# A minibinder for the strand edge and helix face of a bacterial oxidoreductase domain

This site on a bacterial oxidoreductase domain-containing protein posed a mixed chemical problem: a strand with backbone groups open to hydrogen bonding lay beside a helix and loops carrying both greasy and charged side chains. An 85-residue minibinder had to accommodate them together.

Target sequence: MHVLVEKPIAATVADAQRMIDAAKANDRVLMVGQVERFNPAVEAVKRAIDGEDVISIQITRVGPFPPRMGEVGVVIDLAVHDIDIIRHLTESEIVEVQPQLARTKADREDTALLQFRLANGTIAHITTNWVTPYKVRTLQVATANKFVVADLMTRQVTEYFGQQPDGSYSTRGVMSWPAEPLKKELEAFAHAIRTGEPPAVTGEDGLRNLEVALRCLGEG

Starting binder: NEEAKKYGKRVAKYAKEIGLKAFIIHMYNDDDDDDGVDVIIIYDGKAYFFENVKSYVYDDDKNTVTLYKKSGEIIIVILVPLPPQ

Predicted structure:
Amino acid sequence: MHVLVEKPIAATVADAQRMIDAAKANDRVLMVGQVERFNPAVEAVKRAIDGEDVISIQITRVGPFPPRMGEVGVVIDLAVHDIDIIRHLTESEIVEVQPQLARTKADREDTALLQFRLANGTIAHITTNWVTPYKVRTLQVATANKFVVADLMTRQVTEYFGQQPDGSYSTRGVMSWPAEPLKKELEAFAHAIRTGEPPAVTGEDGLRNLEVALRCLGEG
Amino acid sequence: NEEAKKYGKRVAKYAKEIGLKAFIIHMYNDDDDDDGVDVIIIYDGKAYFFENVKSYVYDDDKNTVTLYKKSGEIIIVILVPLPPQ
């Protein structure tokens, strides 16, 4: 029976590797539920930057404390989505991590500022916390030729391009098709099962996301 | 867990719409007292939720899932398709 694993893939890298190995040994599809990868705004950003040399990515994911506090802080609960988005958009791996964590009201970190360098030279930043009374989910990508801004909640995506020596520039909206991200995730899972192709979010993707998150926590 | 049951129902609905008949969802539990996983069995548009599962075995010949709970409880789920209309 095929398996969809909700993020994070496991508590430890060793457990993640065991799950990956077990799925291979039993000829089963293992897909990780990184649902933000199926957000239409994220897909729109990826289309807008296709063929571009990505310089930097900035992501904000903030909001209020959850109704029930678990054993994990904001890095595992929130930033893991944005780690996956960064890897997805750049098709590159995070090789340097510089975290700043704070614990203001919870037993685990409830505020994090995370800086990254990727193997391809891209730099990235995640701002995430539970101390904001309202939700903000934004994504900004700078390339050699354009700047792309997305609101991941409203799914509005705008690119800025054509900067001239006199400081003028052009803007345009990027089409973001309405879609239910959870349904799209399941369609990708079904596609992997039916075709035998690797799933959209592999167990290895989940393992890489977890490794970065644990390094941010000093637990890697 | 009401949130996991709501999630399972949404997943089961979409799975039926796209023709994905049977699969399992893993959700790792980070509670120190519970080192097992929470499992949702999706079958034929329905969702079945089980907490604190140590391991499970699917028997393709019998179309059953046997769950071994951390408590030592053993649950056998028989997956029977509805008769055709």

Every structure and outcome here was computed, and none was verified by measurement.

At the start, the binder's first strand paired with the backbone of target His2, Leu4 and Glu6, while its first helix lay against the target helix running from Leu182 to Arg194. Each step applied one or more swaps to the template, meaning the best design so far, and was compared with it.

## The paired strands and the neighbouring sheet

Step 1 was V11S/I24M. Binder Val11, in the first helix, rested on target Leu182 and Leu186; binder Ile24, in the first strand, touched target Met1 and shared backbone hydrogen bonds with His2 and Leu4. The variant was logged as likely on par with the template in predicted binding, and was set aside. Ser11 hardly reached the leucines, while Met24 kept the old contacts. The pairing presumably survived because it used backbone atoms.

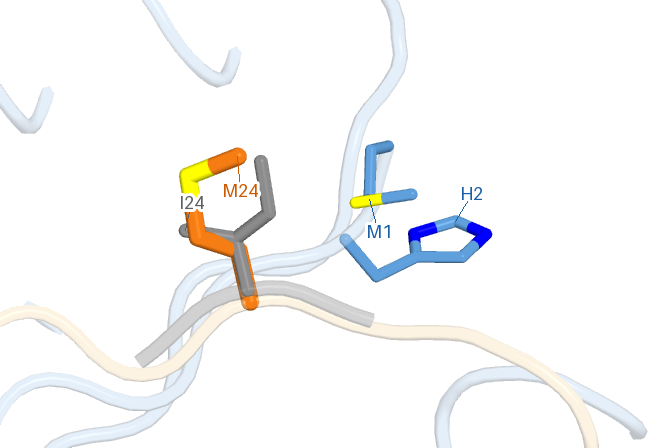
I24M beside target Met1 and His2, with the old side chain gray, the new one orange and target residues blue. These views use one predicted model apiece and draw its polar contacts as dashes; some don't hold up in repeat predictions, and the text doesn't count them.

Step 2, I24V/Y58F, changed binder Ile24 and fourth-strand Tyr58, both in contact with target Met1. The pair appeared inconsequential for predicted binding, and the template stayed. Val24 and Phe58 preserved those contacts, suggesting that neither isoleucine's extra carbon nor tyrosine's hydroxyl contributed much.

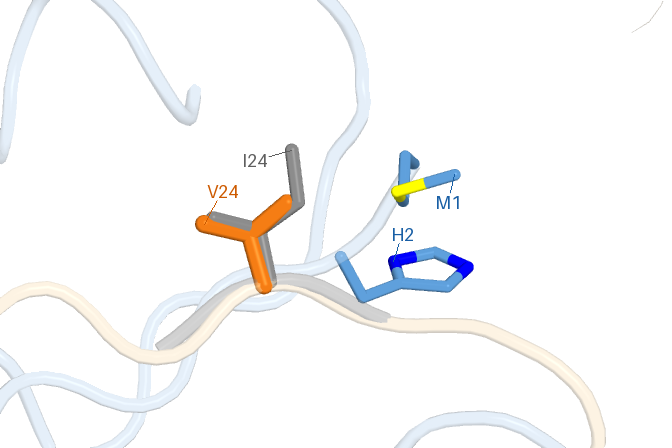
I24V near target Met1 and His2.

Step 3 was H26R/V65Y. Binder His26 paired with the backbone of target Leu4 and Glu6 and lay over Val3, Val5 and Met19; binder Val65, in the fifth strand, grazed target Met1. Under these swaps, modelled affinity stayed about level, and neither was kept. Arg26 retained the pairing and target Met19 but left both valines, while Tyr65 settled against target Met1. Losses and gains may have balanced.

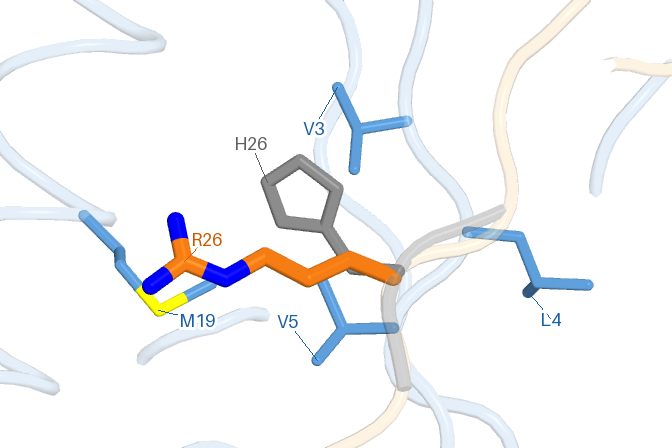
H26R with target Val3, Leu4, Val5 and Met19.

Step 4, Y56W, replaced a fourth-strand tyrosine that only brushed target Val3. With this swap, the binder was predicted to hold the target more tightly, and it became the template. Trp56 lay against target Met1 and Val3, and binder Val65 also met Met1. The larger indole ring probably covered nonpolar surface that tyrosine could scarcely reach.

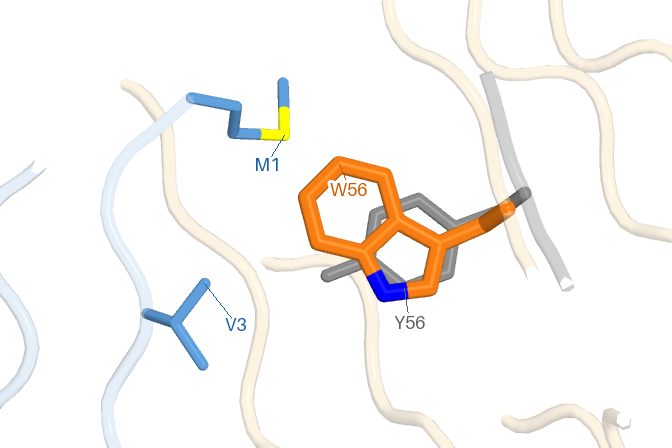
Y56W beside target Met1 and Val3.

## The first helix and the first strand

Step 5 was Y7H/Y14E/I24M/D32K. In the binder helix, Tyr7 hydrogen-bonded to target Glu6 and touched Leu182, while binder Tyr14 lay across target Leu182, Lys183 and Leu186. Binder Ile24 held its strand contacts, and loop residue Asp32 grazed target Glu71. Judged against the template, the set gave diminished predicted binding and was dropped. His7 kept only the hydrogen bond, Glu14 made scant contact, and binder Glu17 lost its salt bridge to target Lys183. Poorer coverage of the target helix was a plausible cause, though no swap was isolated.

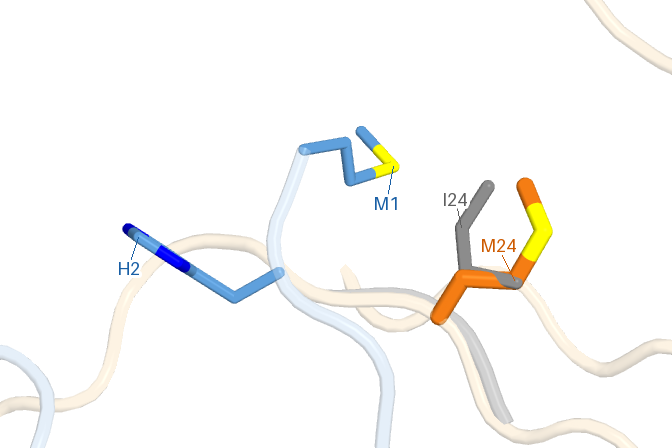
I24M next to target Met1 and His2.

Step 6 was V11M/H26Q. Binder Val11 touched target Leu182 and Leu186, and binder His26 covered target Val3 and Val5. According to the structural model, the pair increased binding, and both swaps entered the template. Met11 touched target Leu186, which binder Leu20 now also reached; Gln26 kept the backbone pairing and target Val3. Flexible methionine may have fitted better between the helices, but the contacts did not clearly explain the gain or assign it to either swap.

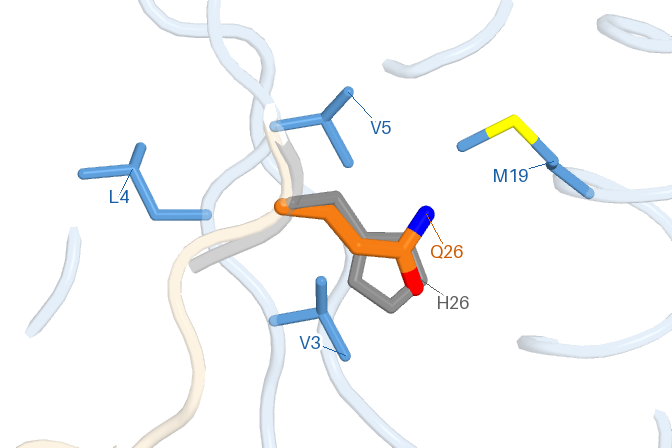
H26Q with target Val3, Leu4, Val5 and Met19.

Step 7, E3P, changed binder Glu3, which had no lasting contact with the target. The computed result was a binder likely on par with the template, so the swap was not kept. Pro3 likewise found no steady partner. Proline is often tolerated in a helix's first turn, which may explain the indifference.

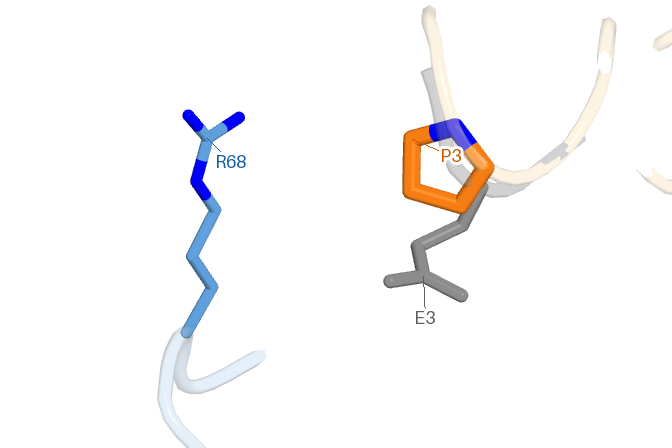
E3P shown with target Arg68.

Step 8 was Y7H/L20F/F23I/D31N. Binder Tyr7 touched target Glu6 and Leu182. Binder Leu20, in the loop after the helix, and first-strand Phe23 shared target Leu186 and Phe189, with the leucine also reaching Ala190; binder Asp31 skimmed target Glu71. The set appeared severely detrimental to predicted binding and was discarded. The binder could no longer be placed reliably, so no new contacts could be read. Reshaping the hydrophobic pair at positions 20 and 23 may have spoiled the fit, but the blame could not be divided.

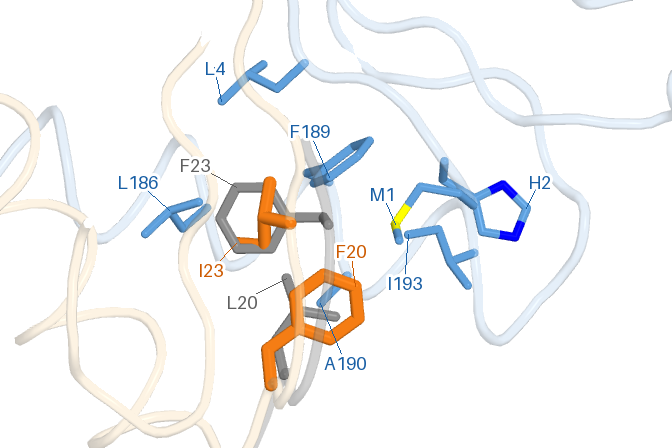
L20F and F23I among target residues including Leu4, Leu186, Phe189 and Ala190.

## The acidic loop and the strand leading into it

Step 9 was D30F/W56Y. Binder loop residue Asp30 touched target Gly70 and made a backbone hydrogen bond with Glu71; binder Trp56 now rested on target Val3 and Arg28. Under this pair, predicted affinity hardly moved, and the template stood. Phe30 reached target Pro8, Val72 and Ile76, while Tyr56 again only brushed target Val3. Given step 4, a useful phenylalanine may have offset the loss of tryptophan.

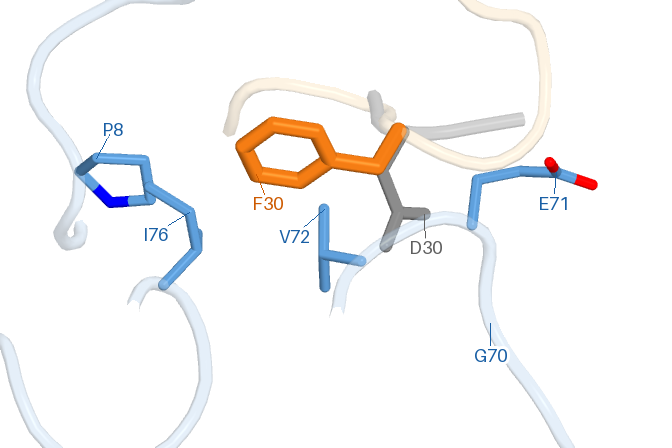
D30F with target Pro8, Gly70, Glu71, Val72 and Ile76.

Step 10, I24S/Q26F, changed the binder's backbone-paired residues, whose side chains touched target Met1 and Val3 respectively. For this variant, the prediction was much looser binding, and it was dropped. The pairing nevertheless persisted: Ser24 added a hydrogen bond to the backbone of target His2, and Phe26 covered target Val3, Val5 and Met19. Binder Asp32 came near the like-charged target Glu71, but the contacts hardly explained so large a loss. Serine's weaker preference for strands and smaller nonpolar surface may have mattered.

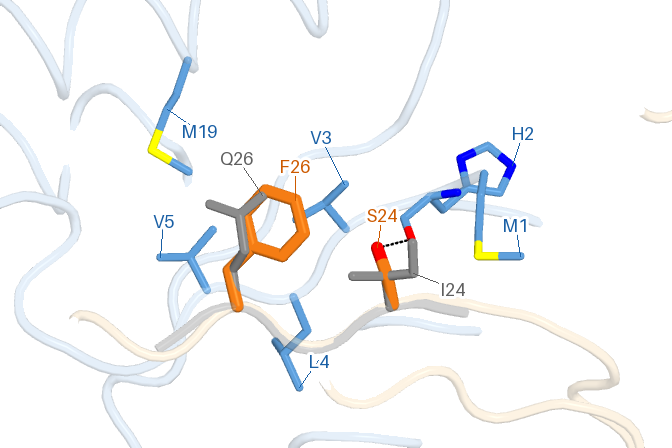
Q26F and I24S along target Met1 through Val5, with Met19.

## The helix face opposite target Lys183

Step 11 was Y14E/M27L. Binder Tyr14 lay on target Leu182 and Lys183, and binder Met27, in the first strand, touched target Glu6. Judged against the template, the pair weakened modelled binding and was not kept. Leu27 preserved its contact, but Glu14 left target Leu182 and sat near the negative Glu180. Binder Glu17 lost its salt bridge, although binder Arg10 gained one with target Glu180. Suspicion fell on position 14.

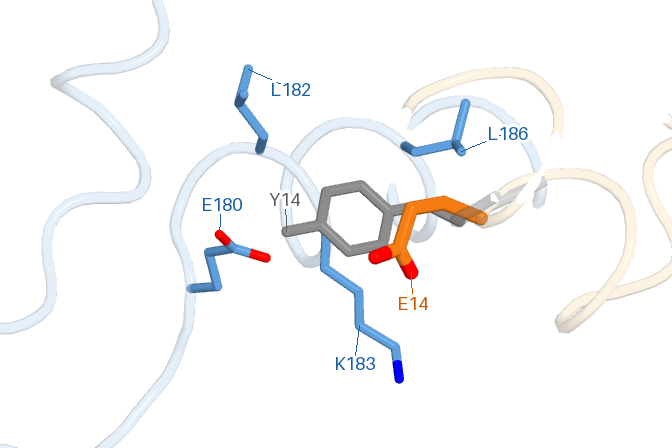
Y14E with target Glu180, Leu182, Lys183 and Leu186.

Step 12 made Y14E alone, removing the same ring from target Leu182 and Lys183. According to the structural model, it decreased binding, so tyrosine stayed. Glu14 touched only target Lys183, and again the salt bridge from binder Glu17 vanished as the one from binder Arg10 appeared. This swap was thus sufficient for a loss. The ring probably both covered the leucine and helped position the lysine for its partner.

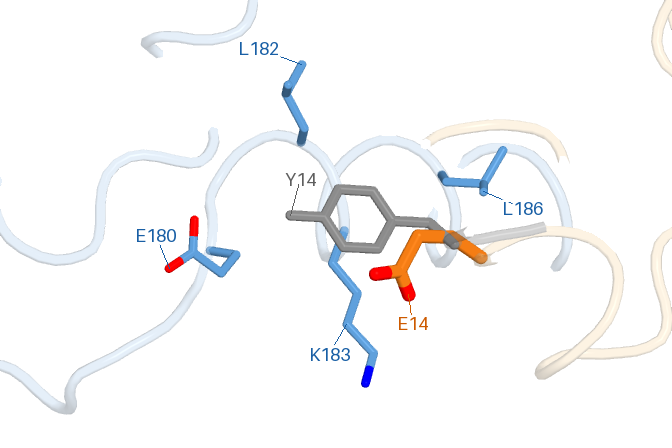
Y14E facing target Glu180, Leu182, Lys183 and Leu186.

Step 13, E17K, reversed the charge of the binder helix residue that formed the salt bridge with target Lys183. The variant was logged as likely looser than the template in the model, and was set aside. Lys17 found no stable contact. An attraction had presumably become a repulsion, consistent with the loss of this bridge in every variant carrying Y14E.

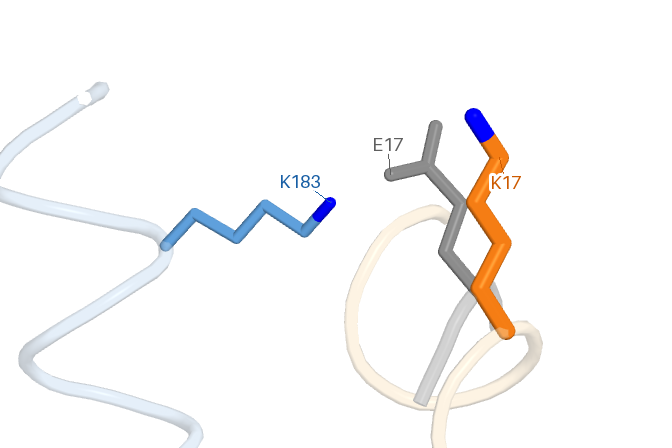
E17K opposite target Lys183.

## The acidic loop and the binder's sheet

Step 14 was Y28V/D30F/Y43D/I78P. Binder Tyr28, in the first strand, touched target Pro8 and Ala11, and binder Asp30 met target Gly70 and Glu71. Binder Tyr43 and Ile78, in the second and sixth strands, had no persistent target contact. The set appeared beneficial to predicted binding and became the template. Val28 touched target Ala10, and Phe30 nestled among target Pro8, Ala11, Val72 and Ile76; Asp43 and Pro78 made no steady contact. A ring on this nonpolar patch was the likeliest explanation, in keeping with step 9, though D30F was not isolated.

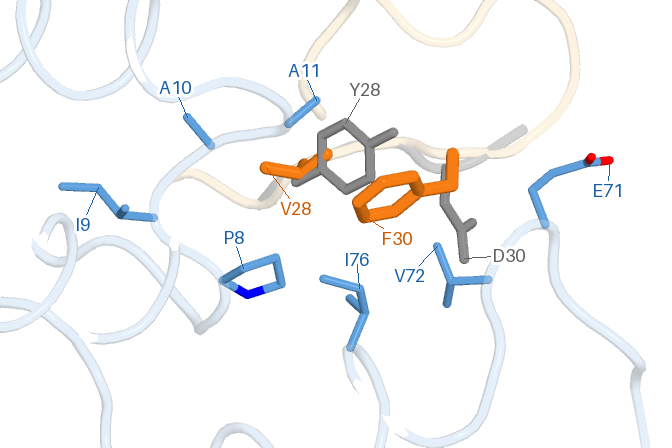
D30F and Y28V with target residues including Pro8, Ala10, Ala11, Val72 and Ile76.

Step 15, D31K, changed a binder loop aspartate that now formed a salt bridge with target Arg68. Under this swap, computed affinity was essentially unmoved, and the template stayed. Lys31 lost the bridge and merely skimmed target Glu71. A charge pair between loops, probably mobile and exposed to water, may have been worth little.

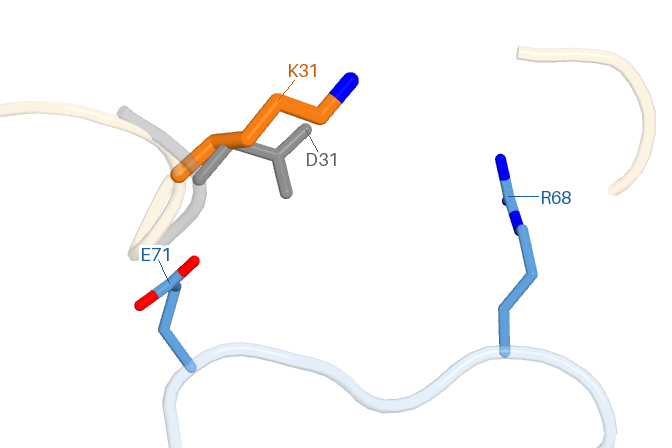
D31K near target Arg68 and Glu71.

Step 16 was I24W/Q26K/F30H/Y58L. Binder Ile24 touched target Met1 and Val3, binder Gln26 supplied backbone pairing, Phe30 occupied the nonpolar patch, and Tyr58 rested on target Met1. As for binding, this variant was predicted to be far looser, and it was discarded. Trp24 kept the old contacts and Lys26 reached target Val3, Val5 and Met19. However, His30 lost target Ile76, Leu58 almost left target Met1, and binder Trp56 lost target Met1 and Val3. The new tryptophan may have crowded out Trp56, with the more polar ring at position 30 another possible cost.

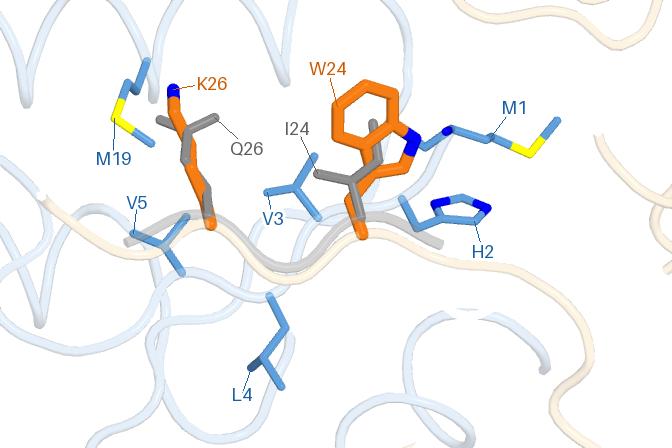
Q26K and I24W along target Met1 through Val5, with Met19.

Step 17, D31A/Y58D, replaced the binder's partner for target Arg68 and its tyrosine on target Met1. Judged against the template, the pair brought no appreciable change in predicted binding and was not adopted. Ala31 gave up the bridge, while Asp58 still touched target Met1, hydrogen-bonded to its backbone and formed a salt bridge with target Arg28. These polar contacts perhaps only repaid the cost of shedding water.

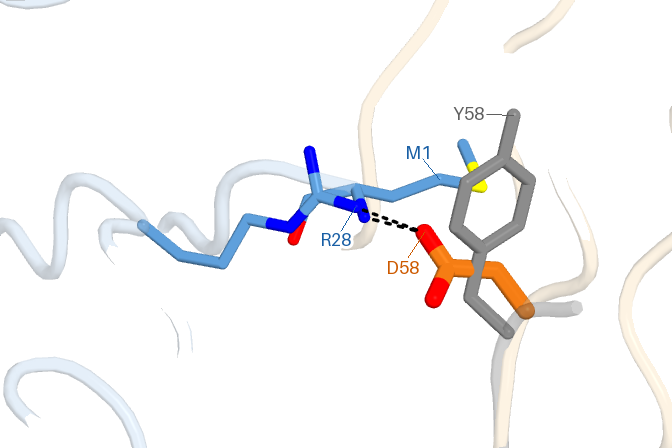
Y58D beside target Met1 and Arg28.

Step 18 was M27R/D31A. Binder Met27 lay against target Glu6, and binder Asp31 paired with target Arg68. According to the structural model, the swaps left binding about the same, and the template stood. Arg27 touched target Glu6 without forming a salt bridge, Ala31 grazed target Glu71, and binder Val28 gained target Pro8 and Ala11. The loop's salt bridge again seemed dispensable.

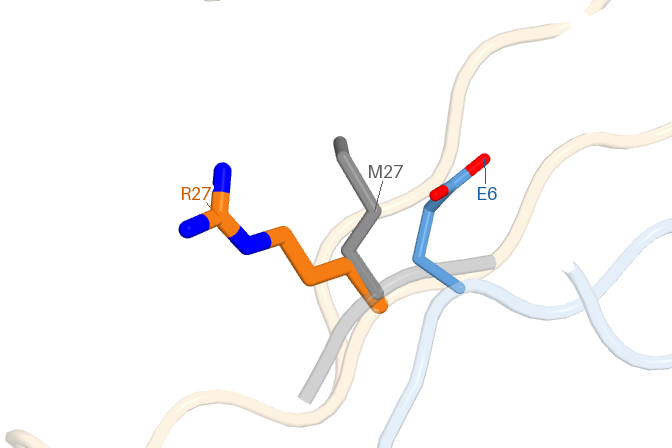
M27R beside target Glu6.

## The whole interface

The best design was the template from step 14, carrying V11M/H26Q/Y28V/D30F/Y43D/Y56W/I78P. Its predicted binding was far better than the starting binder's, and its interface was modelled with confidence.

Final binder: NEEAKKYGKRMAKYAKEIGLKAFIIQMVNFDDDDDGVDVIIIDDGKAYFFENVKSWVYDDDKNTVTLYKKSGEIIIVPLVPLPPQ

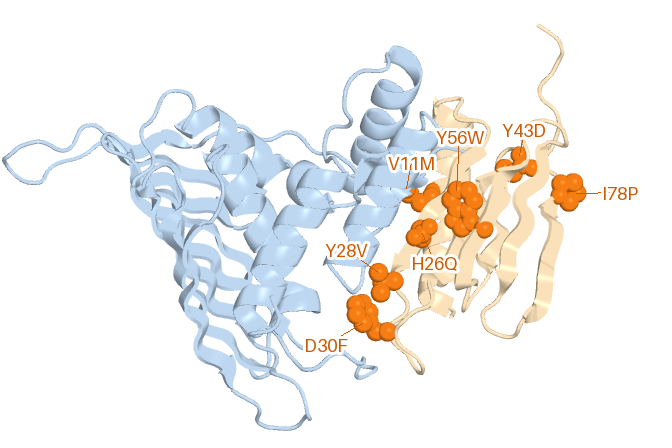
The final complex, with the target pale blue, the binder pale orange and side chains that differ from the start as orange spheres.

The predictions favored a binder strand paired through positions 24 and 26 with target His2, Leu4 and Glu6, surrounded by nonpolar contacts. Medium hydrophobic side chains suited binder position 24, and glutamine at 26 was favored together with methionine at 11. Tryptophan at 56, over target Met1 and Val3, was the only gain traced to a single swap. Phenylalanine at 30, against target Pro8, Val72 and Ile76, had support only in combination.

Along the target helix, the predictions favored keeping binder Tyr14 on target Leu182 and Lys183, and binder Glu17 paired with that lysine. Binder Tyr7, Leu20 and Phe23 also seemed best retained, though the evidence came from grouped swaps. Binder positions 3, 27, 31 and 58 tolerated changes, even of charge.

The predictions disfavored glutamate at binder position 14 and lysine at 17. The largest predicted losses came from combinations that reshaped positions 20 and 23, or put serine or tryptophan at 24 alongside a change at 26.